The target is the tyrosine specific protein phosphatases domain-containing protein from Paracoccus.

Target sequence: MLLNFREVSGLQGHEGRMIRPGMIFRGGAVTDPAAAARLGDHRVTTVYDLRNRREEASHPSALRGLGMRLPLRHHRIDLAASVNLVRAGTADAESNRAAMLGIYGEFHRVFRPTFKAVLADLATGEGPVYIHCAVGKDRTGAMTALLLLALGVGREEINRDYLLSNRACQEIAASIRLRHPNRLSPDDPALRPILQVETAYLDAFLEGVGPAEPYLRRKIGLDGAALAALRRRFLE

Starting binder sequence: RRRFNEESFEDFKNNIGDLSDEEKVKFMKEFILDILQDEDLSDDEKEEKIEQLMDIMEEFGNEQLDILYLKFFIVQ

Predicted starting complex, target first:
């Protein structure tokens, strides 16, 4: 099964140019060879696996076995950001929602090396890409939002794409239940903030980013030539 | 103080199966915080010890530990 799988399309970018159909796909990790073959039908040749090393070791990607290029090294868990995660309560929805807001607020710093690596690779490559994390909502959401900002897509359309992950909330819950079949109830209100996405979460990330142009140029190191290359690749 | 105690850690790992659900959550959080905030542990040492606790959460978890685990995997 392709968890939380979709094409990122129908969005208007820089100078009114639309995102090219069939070029940007996003979703969860693909660990089943049959599901991996279905992704190949979309002509994907490059995959950006945003998962950490433990996740890959535990649930190896099936996409590497199909000869797809996976250029990223898996990042390490950010130890400092983990303190806030652990201090947040786990017993109720309010505590878990606060944890999500805090985690997103750190993404602009925590994943900066990853964001640099992805955008640099995208600027030199060709063909359709797949961007994913474990379930395709949070780390993928932040990476996709940043790519769309680079392509000149407005905030409202970025939020619209981000919120589509809520259609997969039950699939995500089912995926998690398969790994922990008797200990998690997907109907537990405490889990809702973790299983869903909210505009406030992406806002927390984007507040950390600040104005897009200075962040992309100064923090990510995406120069004008690389930005132009991205736009040529992904905008009609 | 915030010094990580290796003997306590080994005792926790060996005895977690005997702890109540509430004790599991309490002590797991305490050990994770002790590790993360220990100034004498290198980042590699912290990561290694956190990985051991994540293995333990997979094996001996309850609903609240599973929520903590998901936050480590789903969002980080």
């Amino acid at each position: 099964m392709l968890l939380n799988f979709r094409e990122v399309s129908g969005l208007q970018g820089h100078e009114g140019r639309m995102i090219r159909p069939g070029m940007i796909f996003r979703g969860g990790a693909v660990t089943d060879p049959a599901a991996a073959a279905r992704l190949g039908d979309h002509r994907v040749t490059t995959v950006y696996d945003l998962r950490n090393r433990r996740e890959e070791a535990s649930h190896p990607s099936a996409l590497r076995g199909l000869g797809m290029r996976l250029p990223l090294r898996h990042h390490r868990i950010d130890l400092a950001a983990s303190v806030n995660l652990v201090r947040a309560g786990t017993a109720d929805a309010e505590s878990n929602r606060a944890a999500m807001l805090g985690i997103y607020g750190e993404f602009h710093r925590v994943f900066r090396p990853t964001f640099k690596a992805v955008l640099a690779d995208l600027a030199t490559g060709e063909g359709p890409v797949y961007i994913h994390c474990a379930v395709g909502k949070d780390r993928t959401g932040a990476m996709t939002a940043l790519l769309l900002l680079a392509l000149g897509v407005g905030r409202e359309e970025i939020n619209r794409d981000y919120l589509l992950s809520n259609r997969a909330c039950q699939e995500i819950a089912a995926s998690i239940r398969l790994r922990h079949p008797n200990r998690l109830s997907p109907d537990d209100p405490a889990l809702r903030p973790i299983l869903q996405v909210e505009t406030a979460y992406l806002d927390a990330f984007l507040e950390g980013v600040g104005p897009a142009e200075p962040y992309l140029r100064r923090k990510i190191g995406l120069d004008g030539a690389a930005l132009a290359a991205l736009r040529r690749r992904f905008l009609e | 103080r915030r010094r990580f105690n290796e003997e306590s850690f080994e005792d926790f790992k060996n005895n977690i199966g005997d702890l109540s659900d509430e004790e599991k959550v309490k002590f797991m959080k305490e050990f994770i915080l002790d590790i993360l905030q220990d100034e004498d542990l290198s980042d590699d040492e912290k990561e290694e010890k956190i990985e051991q606790l994540m293995d333990i959460m997979e094996e001996f978890g309850n609903e609240q530990l599973d929520i903590l685990y998901l936050k480590f995997f789903i969002v980080q």

All structures and changes in binding described here come from computation, not from experiment.

## Round 1: Phe60→Tyr

The binder substitution Phe60→Tyr ranks about the same as the starting design, which remains the parent sequence. Either ring, at the end of helix 3, only grazes the target's Arg183, and the added hydroxyl finds no partner on the target.

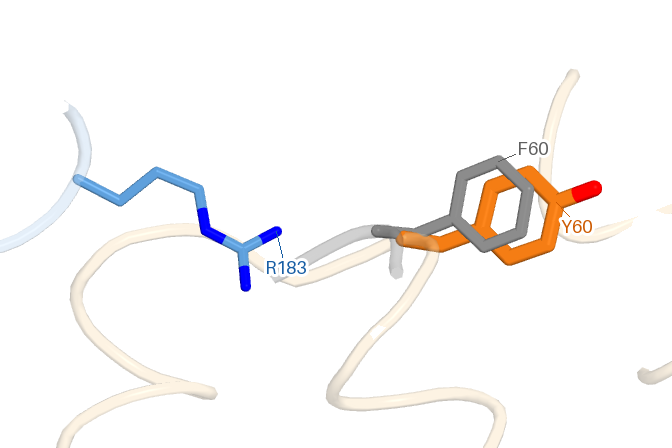
Phe60→Tyr beside target Arg183, with the old side chain in gray, the new one in orange and the target's residues in blue. Only one of the repeated predictions is pictured each time, with dashes for its possible hydrogen bonds; some don't hold up in repeat predictions, and the text doesn't count them.

## Round 2: Lys29→Leu and Met54→Glu

Together, Lys29→Leu and Met54→Glu are predicted to diminish binding sharply, and both are discarded. In the parent sequence, Lys29 in helix 2 lies against the target's Val86 and hydrogen-bonds to its Ala88 backbone, while Met54 in helix 3 rests on target Arg54. The variant cannot be placed reliably on the target, so there are no new contacts to explain the loss.

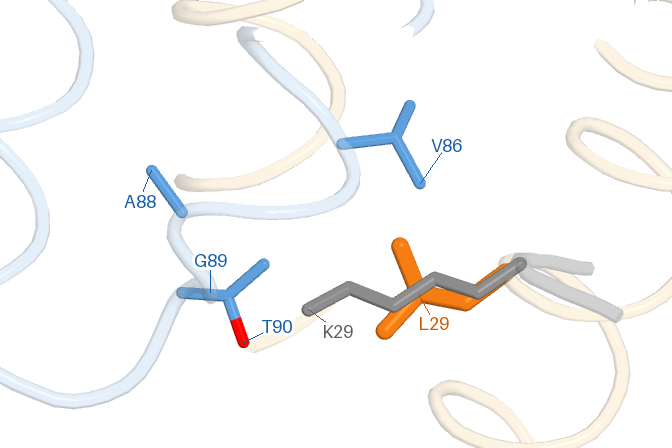
Lys29→Leu with target Val86, Ala88, Gly89 and Thr90.

## Round 3: Phe73→Val and Val75→Lys

Pairing Phe73→Val with Val75→Lys in helix 4 leaves the ranking about level, so neither is kept. Val73 gives up the ring's contact with target Arg54 but retains the backbone hydrogen bond to Arg139. Lys75 leaves the target's Met100 and Asp138, stays against Ile103, and hydrogen-bonds to Ser82 and the Asp78 backbone. These gains and losses may cancel.

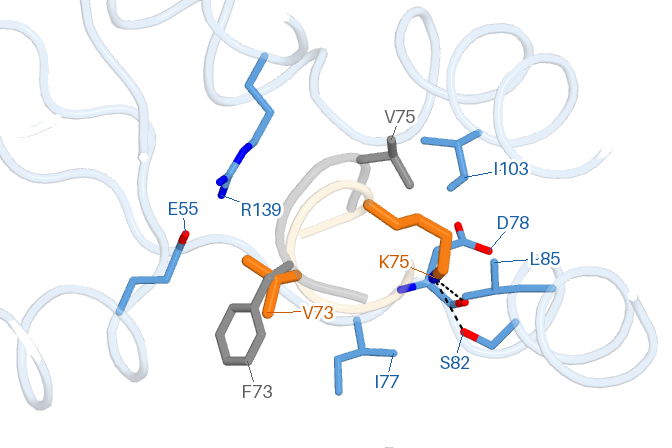
Phe73→Val and Val75→Lys, with the old binder laid onto the new pose, among target Glu55, Asp78, Ser82, Ile103 and Arg139.

## Round 4: Gln37→Ser and Lys71→Ile

With Gln37→Ser and Lys71→Ile, the design ranks worse and the parent sequence stands. Ser37 in helix 2 loses an already faint contact with target Val83 and Arg87. In helix 4, Ile71 still meets the target's Leu85 and Ile194 but cannot reproduce lysine's hydrogen bond to Asn96. The binder's Glu58 and Gln64 also lose hydrogen bonds. Lysine's polar tip may matter, although the pair does not isolate it.

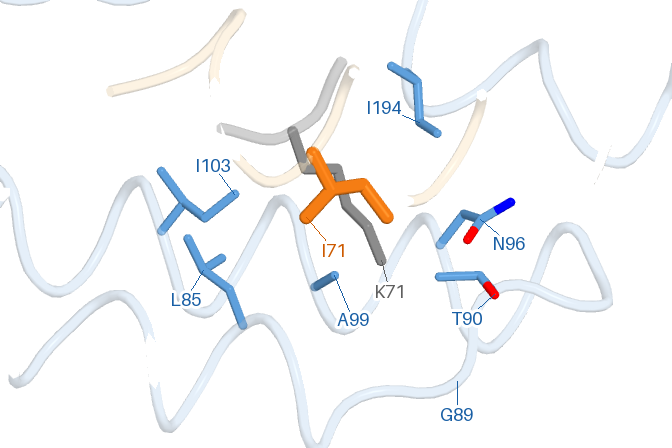
Lys71→Ile among target Leu85, Asn96, Ala99 and Ile194.

## Round 5: Ile32→Leu

Ile32→Leu makes no appreciable difference to predicted binding, and the parent sequence is unchanged. Both isomers reach from helix 2 to the target's Val86, suggesting that this hydrophobic contact is indifferent to where the side chain branches.

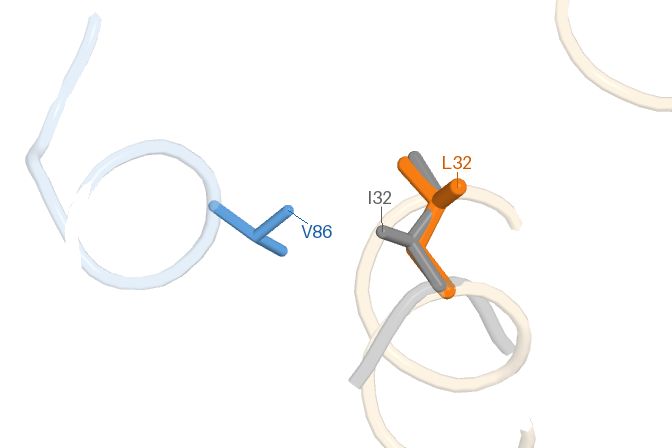
Ile32→Leu next to target Val86.

## Round 6: Lys29→Trp and Glu51→Tyr

The combination of Lys29→Trp and Glu51→Tyr ranks roughly even with the parent sequence and is not adopted. Trp29 stays on target Val86 without the hydrogen bond to Ala88. In helix 3, Tyr51 trades a salt bridge with target Arg54 for packing against Arg53, Arg54 and Ile77. The broader aromatic contact may make up for the missing polar ones.

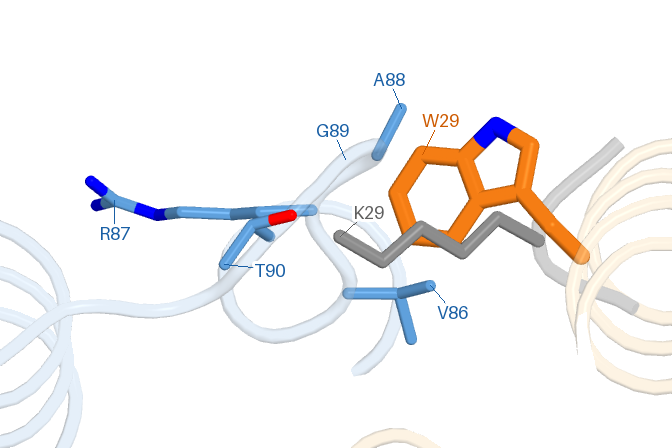
Lys29→Trp beside the target stretch from Val86 to Thr90.

## Round 7: Glu47→Trp and Phe73→Asn

Predicted binding holds about steady after Glu47→Trp and Phe73→Asn, and neither carries forward. Trp47 in helix 3 forfeits salt bridges to the target's Arg53 and Arg76, lying against Arg76 and Ile77 instead. Asn73 leaves target Arg54 but hydrogen-bonds to Asn52 through its side chain and backbone. Either set of new contacts could be offsetting the lost charge pairing.

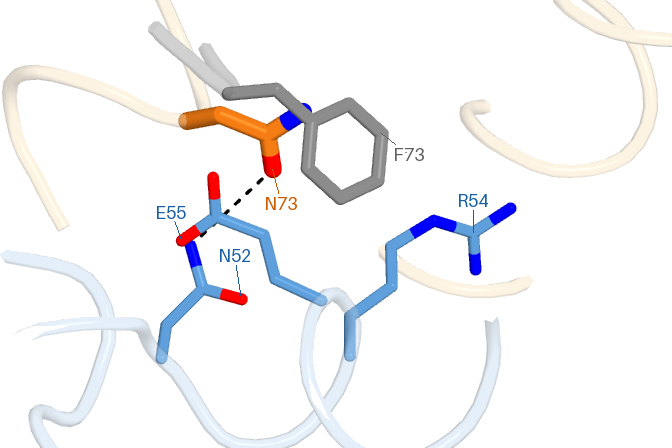
Phe73→Asn with target Asn52, Arg54 and Glu55.

## Round 8: Gly61→Arg

Gly61→Arg is predicted to diminish binding, so glycine stays. In the loop between helices 3 and 4, the Gly61 backbone hydrogen-bonds to target Arg183. Arginine loses that bond and engages the neighbouring Asn182. Glycine may permit a backbone shape that larger residues resist, and a positive charge near Arg183 could add to the cost.

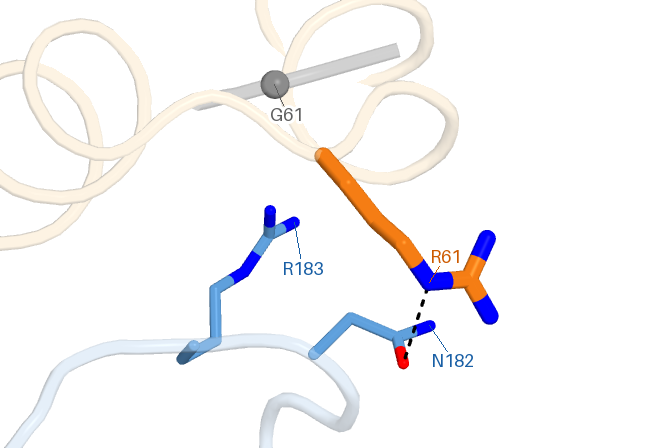
Gly61→Arg beside target Asn182 and Arg183.

## Round 9: Leu33→Tyr and Gln64→Ser

The variant carrying Leu33→Tyr and Gln64→Ser ranks worse and is dropped. Leu33 in helix 2 spans the target's Val83, Val86 and Arg87, whereas tyrosine keeps only Val86. In helix 4, Gln64 hydrogen-bonds to target Thr90 and the Ala91 backbone, while the shorter serine scarcely reaches Thr90. Both sites lose contact, so either could be responsible.

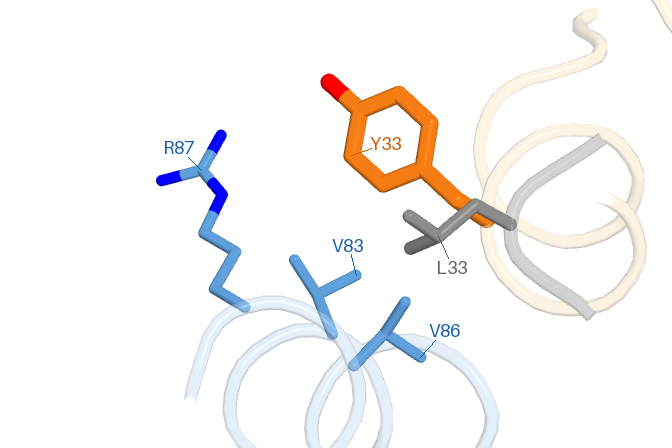
Leu33→Tyr with target Val83, Val86 and Arg87.

## Round 10: Ile32→Leu and Glu51→Asp

Ile32→Leu with Glu51→Asp is predicted to boost binding, and this design becomes the parent sequence. Leu32 meets target Val86 as isoleucine does. Asp51 preserves the salt bridge to target Arg54, and a backbone hydrogen bond to that residue replaces glutamate's packing. Since Ile32→Leu alone is neutral in round 5, the gain probably comes from the shorter acid, perhaps through a better fit with the arginine.

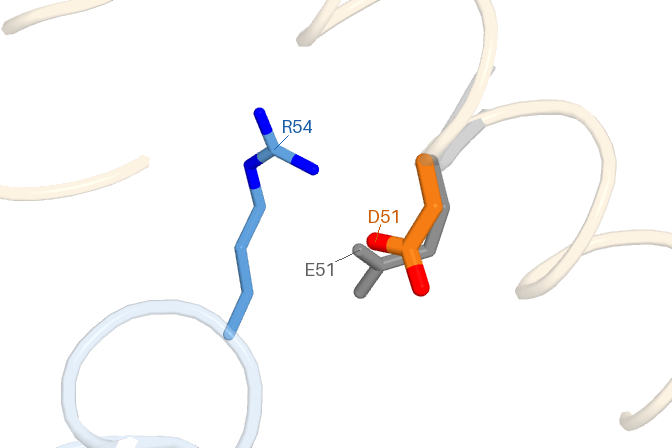
Glu51→Asp next to target Arg54.

## Round 11: Leu32→Met

Leu32→Met ranks about level with the new parent sequence, so leucine is retained. Methionine covers the same target residue, Val86, and an added contact between binder Leu70 and target Ile194 brings no evident benefit. Position 32 seems to accept various medium-sized hydrophobic side chains.

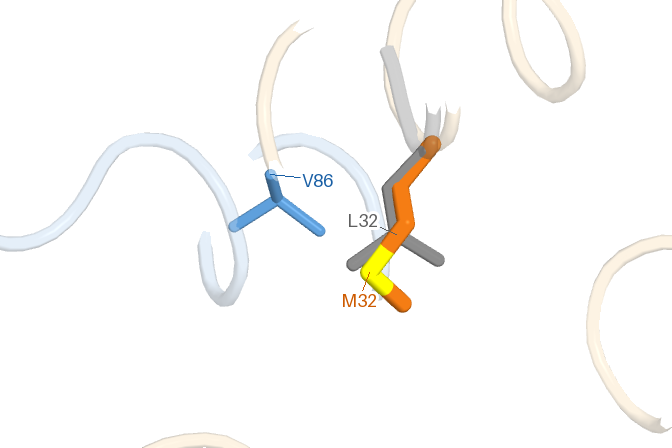
Leu32→Met next to target Val86.

## Round 12: Lys29→Ser and Glu47→Lys

Introducing Lys29→Ser and Glu47→Lys is predicted to diminish binding, and the pair is set aside. Ser29 only brushes target Val86 and lacks the hydrogen bond to Ala88. Lys47 touches target Ile77 but loses the salt bridge to Arg76. Placing a positive charge near that arginine is a plausible penalty, though it cannot be separated from the shortening at position 29.

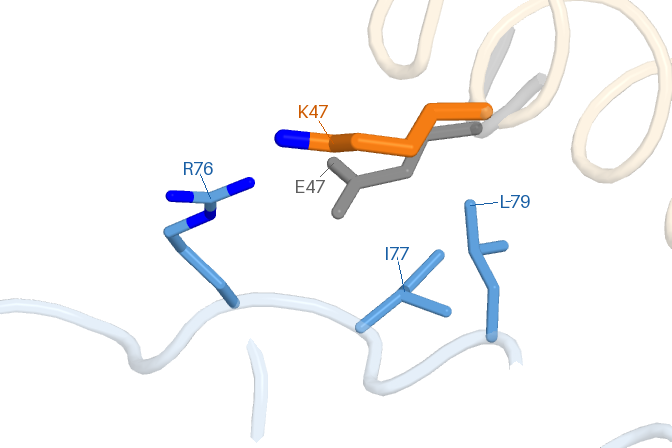
Glu47→Lys with target Arg76, Ile77 and Leu79.

## Round 13: Ile50→Glu and Glu58→Pro

The helix 3 substitutions Ile50→Glu and Glu58→Pro together rank far worse, leaving the parent sequence in place. Glu50 exchanges a marginal contact with target Leu79 for a salt bridge to Arg76, while the binder's Asp44 loses its own bridge to that arginine. Pro58 gives up the salt bridge to target Arg54 and the backbone hydrogen bond to Arg183, and binder Gly61 also lets go of Arg183. Proline may distort the helix end, but replacing a hydrophobic residue with a charge at position 50 could hurt too.

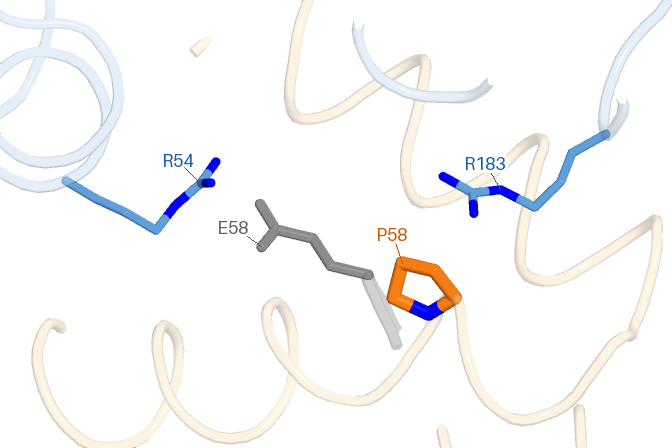
Glu58→Pro with target Arg54 and Arg183.

## Round 14: Glu63→Lys

Glu63→Lys ranks better and enters the parent sequence. The glutamate, early in helix 4, sits close to the target's Asp188, which is also negative. Lysine lies against that aspartate and forms a salt bridge with it. Turning repulsion into attraction is the likely reason for the gain.

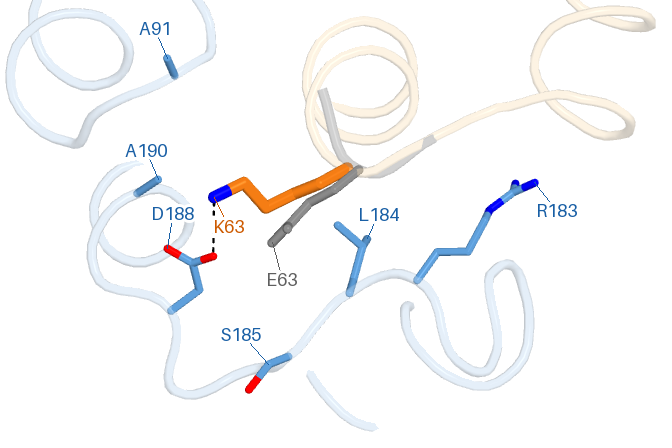
Glu63→Lys near target Arg183, Leu184, Asp188 and Ala190.

## Round 15: Gly61→Ile and Lys63→Glu

Gly61→Ile plus Lys63→Glu is predicted to diminish binding greatly, and neither is kept. Glu63 again faces the like charge of target Asp188, undoing the previous round. Ile61 leans on target Arg183 without glycine's backbone hydrogen bond, and binder Glu58 loses its bond to Arg183 as well. Rounds 8 and 14 suggest that both substitutions contribute.

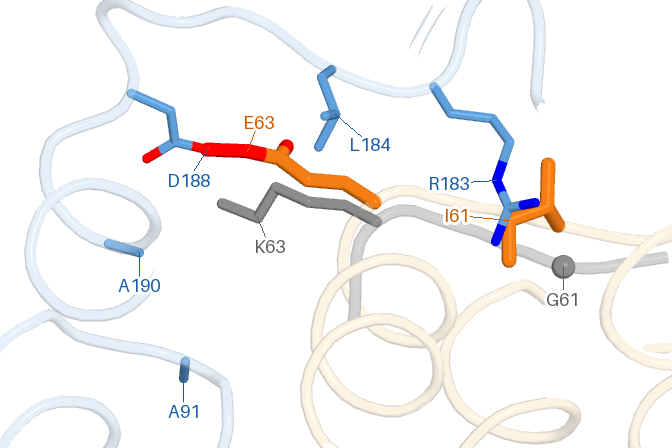
Gly61→Ile and Lys63→Glu near target Arg183, Leu184 and Asp188.

## Round 16: Phe60→Tyr and Phe72→Leu

With Phe60→Tyr and Phe72→Leu, the design ranks better, and both join the parent sequence. Tyr60 remains at the fringe of target Arg183. Leu72 in helix 4 sits against the same target residues as the phenylalanine: Ser82, Leu85 and Val86. Nearby, hydrogen bonds appear from binder Tyr69 to target Arg54 and from the binder's Phe73 backbone to target Asn52, while some packing is lost elsewhere.

Phe60→Tyr alone is neutral in round 1, albeit on an earlier parent sequence, so Leu72 is the likelier cause. Its smaller side chain may let helix 4 settle differently.

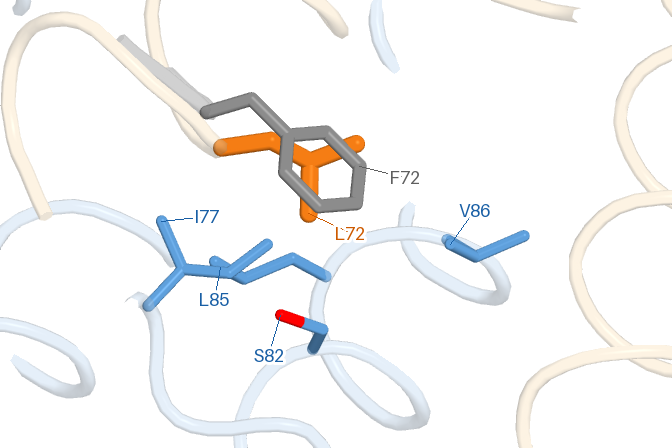
Phe72→Leu among target Ile77, Ser82, Leu85 and Val86.

## Round 17: Glu47→Gln and Leu68→Gln

Combining Glu47→Gln and Leu68→Gln gives a design that ranks far worse and is discarded. Neutral Gln47 touches target Arg76 but cannot form glutamate's salt bridges to Arg53 and Arg76. In helix 4, Leu68 lightly contacts the target's Leu85, Val86 and Thr90, whereas Gln68 settles on Thr90. Binder Lys29 also loses its hydrogen bonds to the target backbone, and Asp51 its salt bridge to target Arg54. The missing charge, a polar group beside a hydrophobic patch, or both may be to blame.

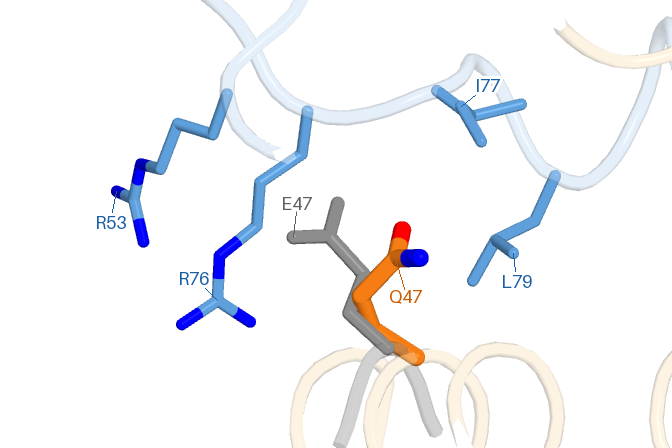
Glu47→Gln with target Arg53, Arg76, Ile77 and Leu79.

## The resulting design and what the target favors

The best design overall comes from round 16. It carries Ile32→Leu, Glu51→Asp, Phe60→Tyr, Glu63→Lys and Phe72→Leu, ranks far better than the start, and has a confidently modelled interface.

Final binder sequence: RRRFNEESFEDFKNNIGDLSDEEKVKFMKEFLLDILQDEDLSDDEKEEKIDQLMDIMEEYGNKQLDILYLKLFIVQ

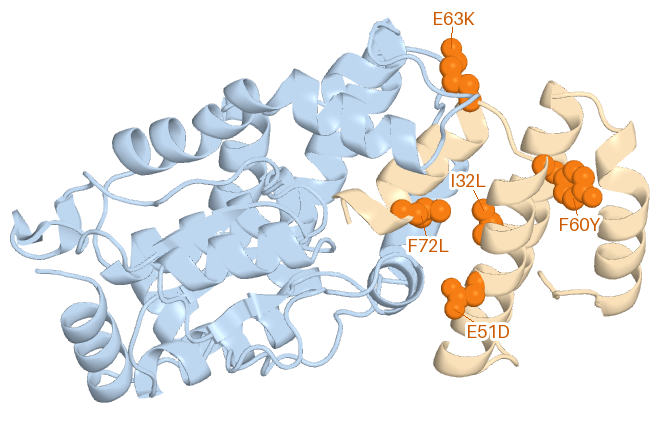
The whole final complex, with the target in pale blue, the binder in pale orange and the side chains that differ from the start as orange spheres.

The predictions favor a binder that matches the target's local charges. On helix 3, Asp44 and Glu47 pair with the basic patch formed by target Arg53 and Arg76, while Asp51, Asp55 and Glu58 gather around target Arg54. Aspartate appears preferable to glutamate at position 51. Position 63 calls for the opposite charge, and lysine facing target Asp188 is the only gain traced to a lone substitution.

Hydrophobic packing centres on the target helix running from Leu79 to Arg87, which the binder covers with leucines at 32, 33, 36 and 72. Isoleucine and methionine serve about equally at 32, while leucine seems preferred over phenylalanine at 72. Along helix 4, the binder's Ile67, Leu70 and Val75 extend the packing to the target's Leu191, Ile176, Ile194, Met100 and Ile103.

The predictions also favor keeping Gly61 for its backbone bond to target Arg183. Less certainly, since the evidence comes from paired substitutions, they favor a side chain at 29 long enough to reach target Val86, glutamine at 64 for target Thr90, and lysine at 71 for target Asn96. Binder positions 60, 73 and 75 tolerate the replacements tried.

The clearest things to avoid are an acid at 63 and a bulky residue at 61. Proline at 58, glutamate at 50 or 54, leucine or serine at 29, tyrosine at 33 and glutamine at 68 all occur in pairs that rank worse, so they are suspect without being individually implicated. Removing the acid at 47 also looks risky, as only the variant with tryptophan there and asparagine at 73 holds its rank.